Mutating a nanobody against a bacterial MIP18 family-like domain-containing protein

The target was a bacterial MIP18 family-like domain-containing protein, possibly a single domain of it.

Target sequence: MNEKLIGAVLEKLREVMDPETGVDVVRMRLIENLVCDEDGDISYTFRPSSPLCPIAVPLAMEIIQAVSDVPGVNRQHMQVVDYVQADQLNALLKTILQS

Starting nanobody, numbered sequentially rather than by an antibody scheme: QVQLQESGGGLVQAGGSLRLSCTTSGRGIITAAGSWFRQAPGEEREFVGAIDWRRGRTDYADSVKGRFTISRDNAKNTFYLQMNSLKTEDTAVYYCAALILPLDPDNIAGIYWGQGTQVTVSS

The two are predicted to dock like this:
């Protein structure tokens, strides 16, 4: 567990705003189960504020970019939950983000 | 506005081959990933495979590995599903979907879908 890198990722994610509320994704509790190993591989859950959130995909992509910009992050895995297109988005993200 | 158009569906004998195409159109966008899903009558939509646009990495459902291949043509904004050794259980409506990113800040990232194309494999 790399607690310093987790802290840096959370600090960066406080810059990512949910445009519907004007509140950052961390305070909105949209990021869950954030874990990081010693190699800088990060995993987390993204839960949009509703299953029909019209900006879930753009927000997911903004979160991914923010995480990738943190020095020390190697790979990341986002698991999207409670979203009408979660299965489809997860399949596409798996291709983009892993291996 | 972003649109996806499938082509290439039809009727084919078991053991045959068919190539589906999915073309994205729209200004100020990039395709980040493309994917194929299929749905047979009375079943839920099933993942078939996907391709990452940047590196061309692919992933496939176990039921189609070794028989289906996804490729892309960046210049044409098109990706393909080559289906070989077709079986009757491959009969379904095939949908393309793409994760689209904006180059223009006025556009919104999203998952976009084609209308679907019927593939029917007869014995």
């Amino acid at each position: 567990m790399n607690e310093k890198l987790i802290g840096a990722v959370l600090e960066k994610l406080r810059e990512v705003m949910d445009p519907e509320t004007g509140v950052d994704v961390v305070r909105m509790r949209l990021i869950e189960n954030l874990v990081c190993d010693e190699d800088g591989d990060i995993s987390y859950t993204f839960r949009p504020s509703s299953p029909l959130c019209p900006i879930a995909v753009p927000l997911a992509m903004e979160i991914i970019q923010a995480v990738s910009d943190v020095p020390g992050v190697n790979r990341q895995h986002m698991q999207v939950v409670d979203y009408v297109q979660a299965d489809q988005l997860n399949a596409l993200l798996k291709t983009i983000l892993q291996s | 506005q972003v649109q996806l158009q499938e082509s290439g569906g039809g009727l084919v004998q078991a053991g045959g081959s068919l190539r589906l195409s999915c073309t994205t159109s729209g200004r100020g966008i990039i395709t980040a990933a493309g994917s194929w899903f299929r749905q047979a009558p009375g079943e839920e939509r099933e993942f078939v495979g996907a391709i990452d646009w940047r590196r061309g990495r692919t992933d496939y459902a176990d039921s189609v590995k070794g028989r289906f291949t996804i490729s892309r043509d960046n210049a044409k904004n098109t990706f393909y599903l080559q289906m070989n050794s077709l079986k009757t259980e491959d009969t379904a409506v095939y949908y393309c979907a793409a994760l689209i990113l904006p180059l223009d800040p006025d556009n919104i990232a999203g998952i976009y879908w084609g209308q679907g194309t019927q593939v029917t494999v007869s014995s």

All structures and binding effects described here were computed, and none was measured.

1. Ser35Met changed CDR1 of the starting nanobody, the initial baseline, which had no reliable pose from which to read contacts. Judged against that baseline, the mutation diminished predicted binding. The mutant could not be placed with confidence either, so contacts offered no explanation.

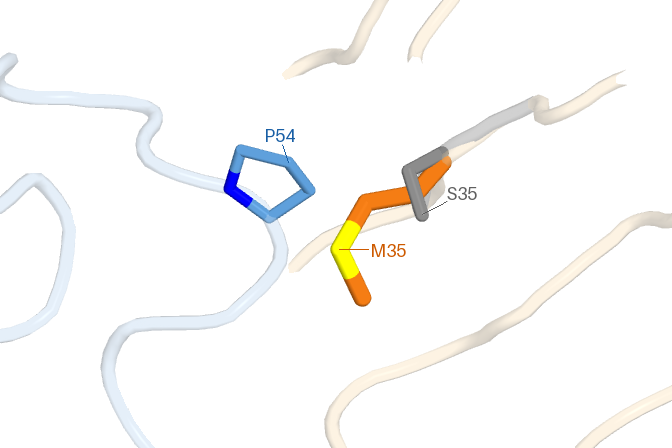
Ser35Met near target Pro54, with the old binder laid onto the new pose, the old side chain gray, the new one orange and target residues blue. Only one of the repeated predictions is pictured each time, with dashes for its possible hydrogen bonds; only those that persist from model to model count as bonds in the text.

2. Leu99Arg put a positive charge in place of a CDR3 leucine with no established partner. For this mutant, the modelled strength of binding shrank. Its pose was uncertain, though the loss of a hydrophobic side chain may have mattered.

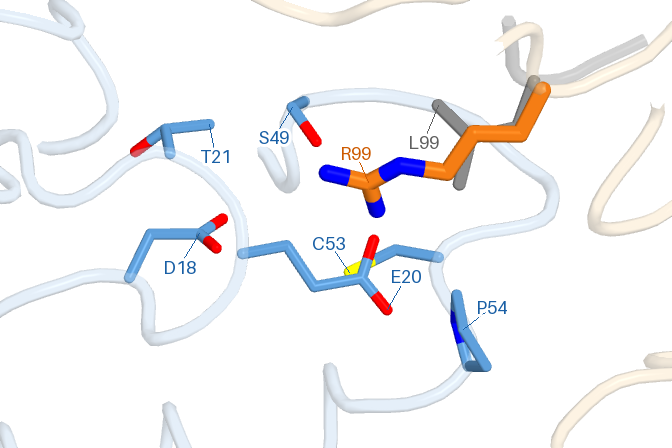
Leu99Arg near target Asp18, Glu20 and Pro54, with the old binder laid onto the new pose.

3. Asp59Thr removed a negative charge from CDR2, where contacts were likewise unknown. Carrying it, the binder was predicted to be impaired relative to the baseline. No dependable pose emerged to show why.

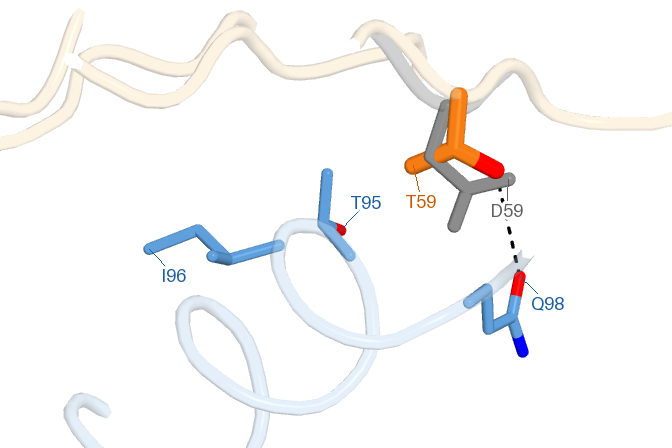
Asp59Thr near target Thr95, Ile96 and Gln98, with the old binder laid onto the new pose.

4. Ile111Val trimmed one carbon from a CDR3 residue with no assignable contacts. Against the baseline, it conferred weaker computed binding. The interface stayed unresolved, so lost packing was only a guess.

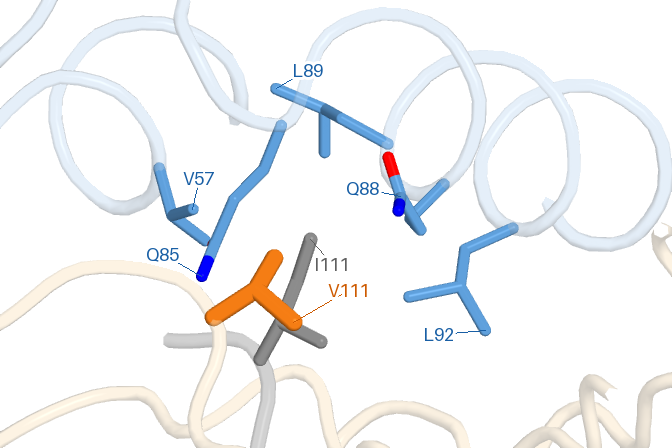
Ile111Val with target Val57, Gln85, Gln88, Leu89 and Leu92.

5. Leu99Asn swapped the CDR3 leucine for a polar residue of similar size. Predicted binding strength fell. There was again no trustworthy pose, but together with the arginine result this suggested a preference for a nonpolar side chain.

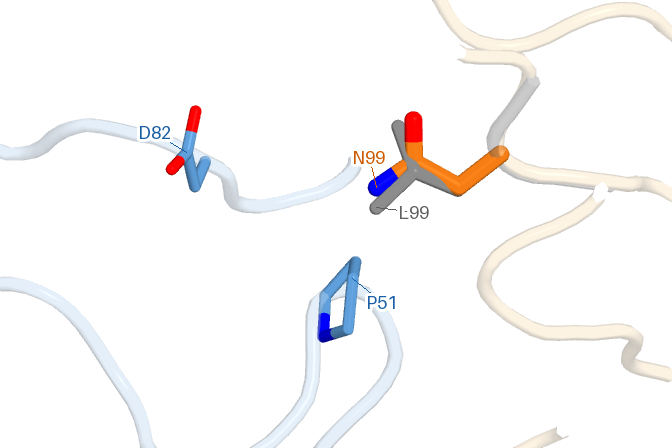
Leu99Asn near target Pro51 and Asp82, with the old binder laid onto the new pose.

6. Gly34Thr/Asp59Glu added a branched side chain in CDR1 and lengthened the CDR2 acid, at positions without known partners. With both, the binder was expected to bind less well than the baseline. Its placement was uncertain, and the two effects could not be separated.

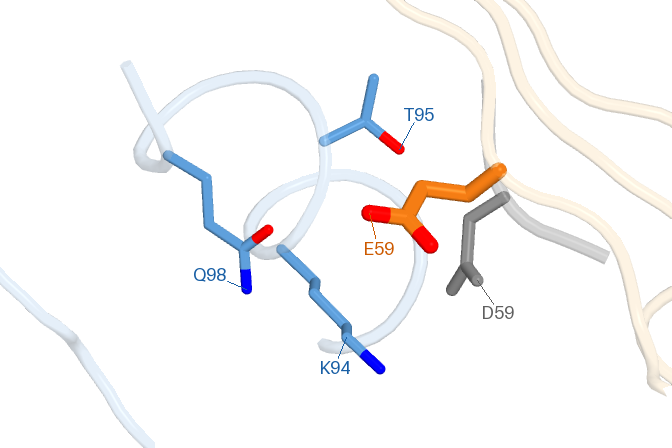
Asp59Glu with target Lys94, Thr95 and Gln98.

7. Asp59Glu alone kept the charge while extending its reach by one methylene. Compared with the baseline, still the starting sequence, it reduced predicted binding. No contacts could be trusted, but since threonine had also fared worse, both the length and the charge of aspartate may have counted.

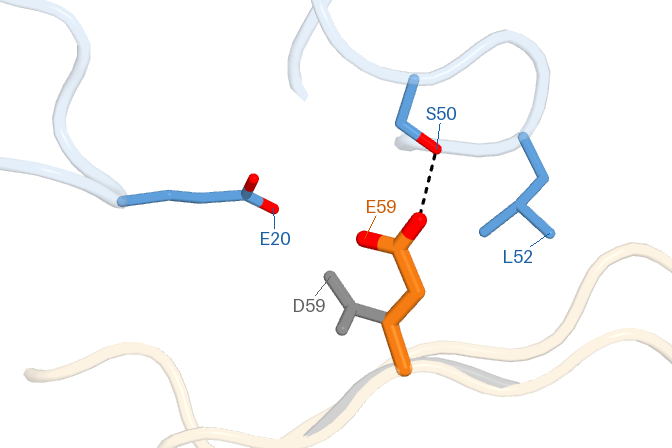
Asp59Glu near target Glu20, Ser50 and Leu52, with the old binder laid onto the new pose.

8. Ala109Ile enlarged a small CDR3 residue that had no defined contact. Modelled binding strength grew, and this mutant became the baseline. The nanobody now had a credible pose, with its Ile109 resting against Pro58 in a target helix. The larger aliphatic group probably covered the nonpolar proline ring better than a methyl could.

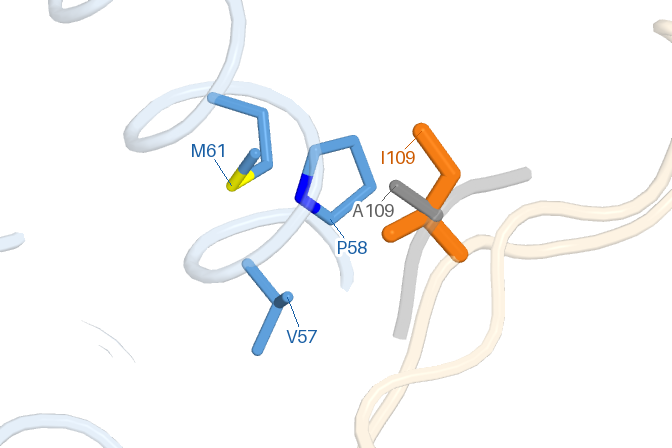
Ala109Ile with target Val57, Pro58 and Met61.

9. Ile109Asp replaced the isoleucine lying on target Pro58 with a short acid. Carrying it, the binder was severely impaired in predicted binding and lost its well-defined pose. A carboxylate is costly to strip of water, and a proline ring presumably offered nothing in return.

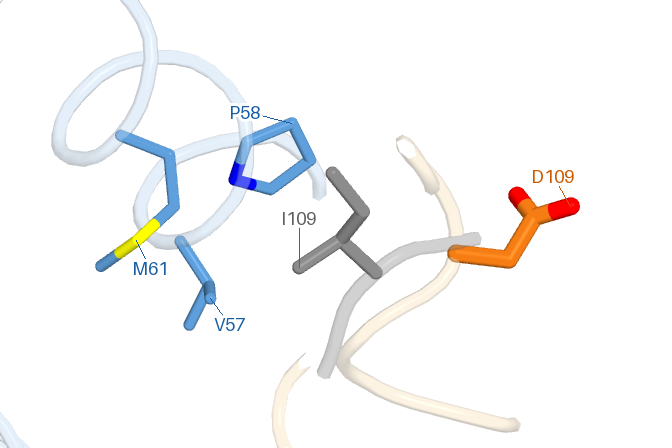
Ile109Asp with target Val57, Pro58 and Met61.

10. Ala98Phe introduced an aromatic ring at a CDR3 position that made no consistent contact with the target. Judged against the baseline, it diminished computed binding. The pose became uncertain. No direct contact explained this, although the added bulk might have disturbed the loop.

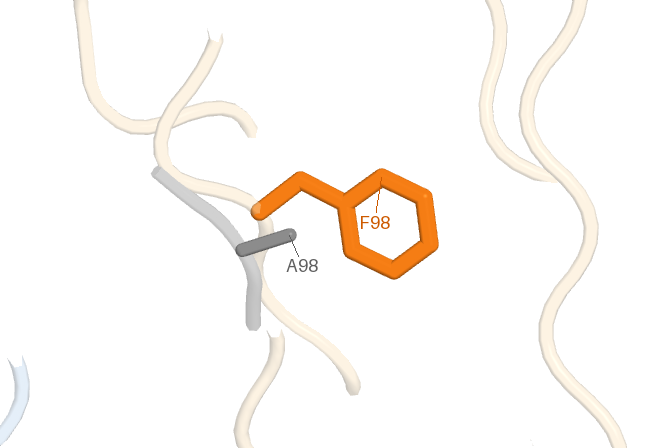
Ala98Phe, with no target residue close enough to be drawn.

11. Ile111Val was tried again on the Ala109Ile baseline, where binder Ile111 nestled among target Gln85, Gln88, Leu89 and Leu92. The predicted strength of binding shrank, as it had before. The mutant had no reliable pose, suggesting that this patch needed the full volume of isoleucine.

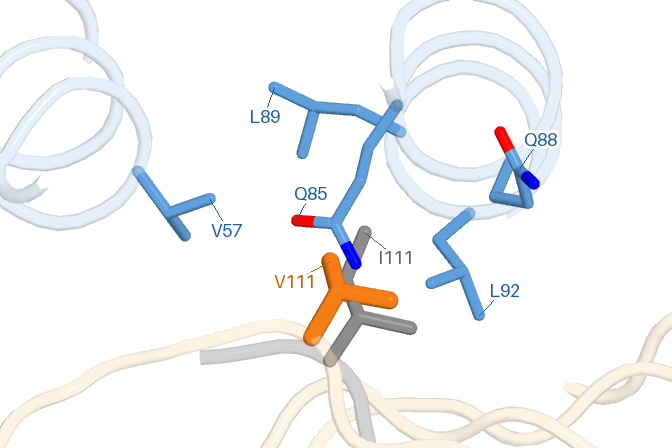
Ile111Val with target Val57, Gln85, Gln88, Leu89 and Leu92.

12. Leu101Tyr/Asn107Asp changed two CDR3 residues, neither in steady contact with the target. With this pair, the binder improved in predicted binding, and both mutations joined the baseline. Tyr101 lay against target Met61, while Asp107 found no regular partner. Elsewhere, binder Ala33 left target Leu92, binder Arg55 lost its hydrogen bond to the backbone of target Gln98, and binder Arg57 stopped packing against that glutamine. Aromatic rings pair well with methionine, which may have outweighed those losses, but neither mutation was tested alone.

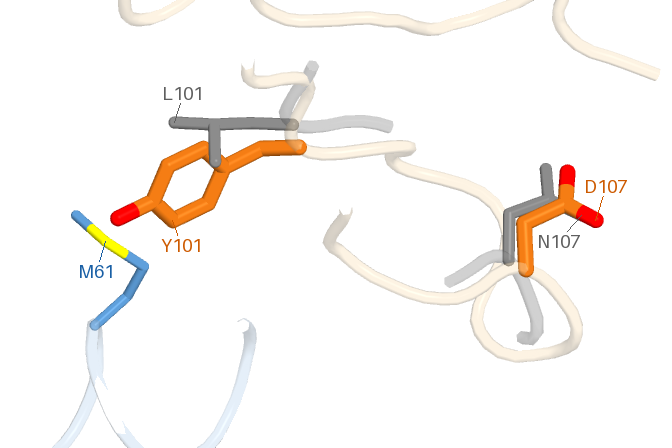
Leu101Tyr/Asn107Asp with target Met61.

13. Ala32Tyr placed a large aromatic in CDR1, where alanine had only grazed target Ile96. Against the baseline, it conferred greatly improved predicted binding and was carried forward. Tyr32 now packed against target Met61, while binder Tyr101 gave up that contact and binder Ala33 came off target Ile96. A likely reading was that a ring reached the methionine more favorably from position 32 than from 101.

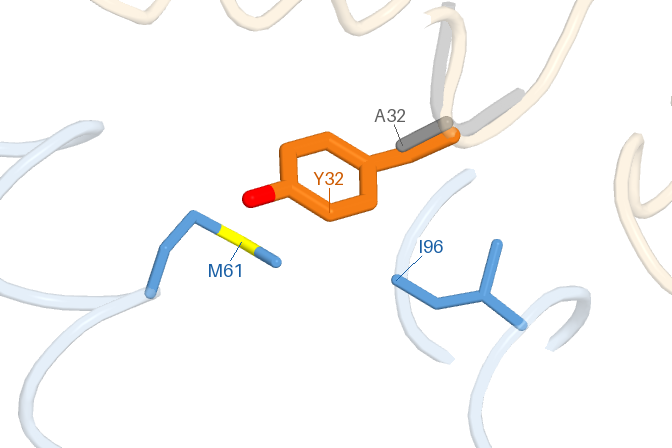
Ala32Tyr with target Met61 and Ile96.

14. Ser35Asn/Arg55His altered a CDR1 serine that brushed target Leu92 and a CDR2 arginine in marginal contact with target Gln98 and Ser99. Computed binding strength dropped sharply, and the pose was no longer dependable. Such light contacts did not explain so large a loss, and either mutation could have been responsible.

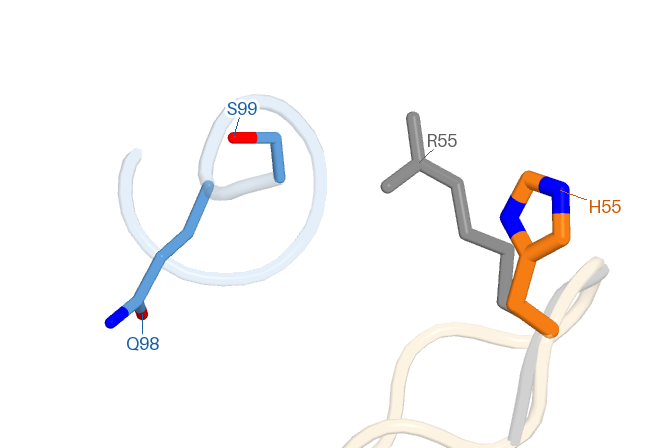
Arg55His near target Gln98 and Ser99, with the mutant laid onto the earlier design's pose.

15. Leu99Asp put an acid where the CDR3 leucine packed against target Met61. Carrying it, the binder was predicted to be far weaker than the baseline and could not be placed confidently. Charge beside methionine was probably unfavorable, and arginine, asparagine and aspartate had now all fallen short of the nonpolar leucine.

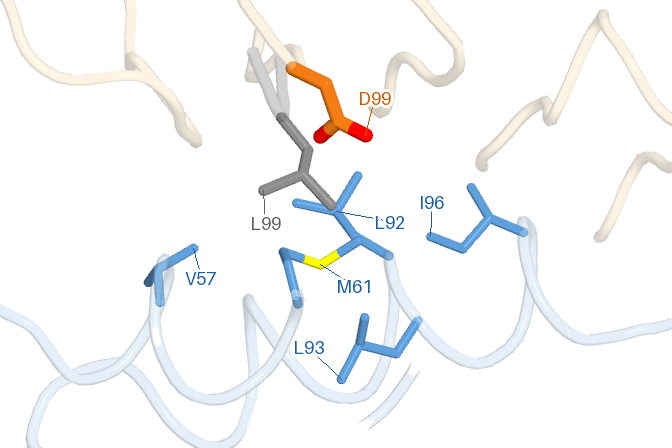
Leu99Asp near target Val57, Met61, Leu92, Leu93 and Ile96, with the mutant laid onto the earlier design's pose.

16. Ile109Ala restored the original residue at the position covering target Pro58. Judged against the baseline, it greatly diminished modelled binding. Ala109 still touched the proline, and binder Ala33 even regained its contact with target Ile96. Merely reaching Pro58 was apparently insufficient, and the amount of nonpolar surface buried seemed to matter more.

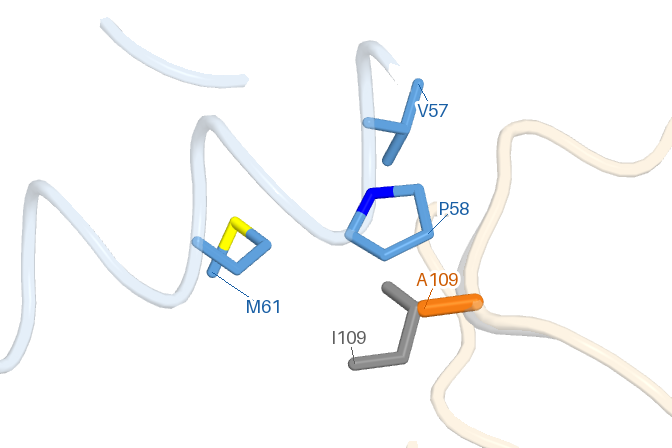
Ile109Ala with target Val57, Pro58 and Met61.

17. Leu99Val/Ile109Val shortened the CDR3 side chains resting on target Met61 and Pro58, respectively. For this mutant, expected binding strength shrank steeply, and no reliable pose remained. Both residues were still hydrophobic, which pointed to size or shape as the problem, though the loss could not be assigned to either one.

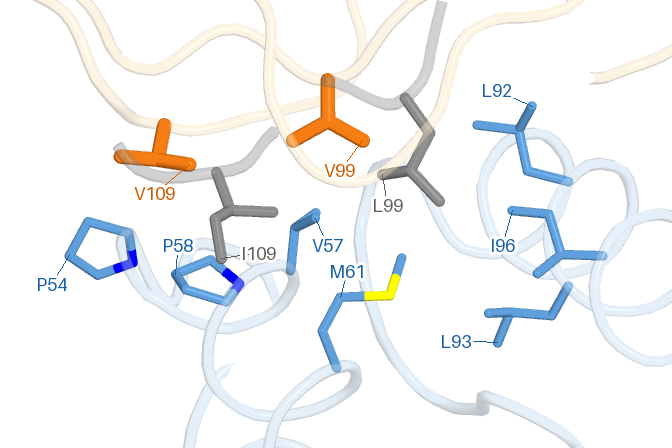
Leu99Val/Ile109Val with target residues including Pro58, Met61, Leu92 and Ile96.

The best design overall was mutant 13, which carried Ala32Tyr/Leu101Tyr/Asn107Asp/Ala109Ile. It had a confidently modelled interface and was predicted to bind far better than the starting nanobody.

Final sequence: QVQLQESGGGLVQAGGSLRLSCTTSGRGIITYAGSWFRQAPGEEREFVGAIDWRRGRTDYADSVKGRFTISRDNAKNTFYLQMNSLKTEDTAVYYCAALIYPLDPDDIIGIYWGQGTQVTVSS

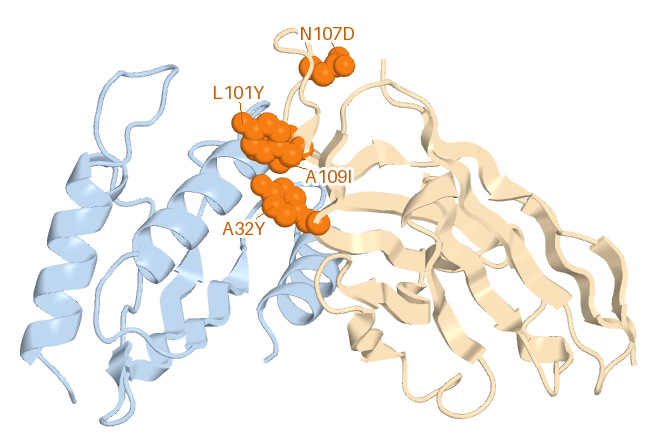
The whole final complex, with the target pale blue, the binder pale orange and the side chains that differ from the start shown as orange spheres.

The predictions favored large nonpolar or aromatic side chains against a mostly helical target surface. On the binder, that meant Tyr32 and Leu99 against target Met61, Ile109 on target Pro58, and Ile111 among target Gln85, Gln88, Leu89 and Leu92. Binder Tyr101 and Asp107 helped as a pair when introduced, but neither held a steady contact in the final model.

In CDR2, the predictions favored keeping Asp59, which ended up in a salt bridge with target Lys94, although its replacements were tested before a reliable pose existed. Binder Ala50, Asp52 and Arg57 met target Thr95, Ile96 and Ser99, respectively. In the framework, Phe47 lay on target Ala91, Phe37 and Trp113 lay on target Gln88, and Trp113 also hydrogen-bonded to target Gln85. Apart from Asp59, these supporting positions were never varied, so their preferences remained unknown.

The predictions disfavored charged or polar residues at binder position 99, an acid or alanine at 109, valine at 111, and valines at 99 and 109 together. Phenylalanine at 98, methionine at 35 and Ser35Asn/Arg55His also fared worse, for less clear reasons. Above all, they favored keeping the hydrophobic contacts around target Pro58, Met61 and Leu92 uncharged and fully filled.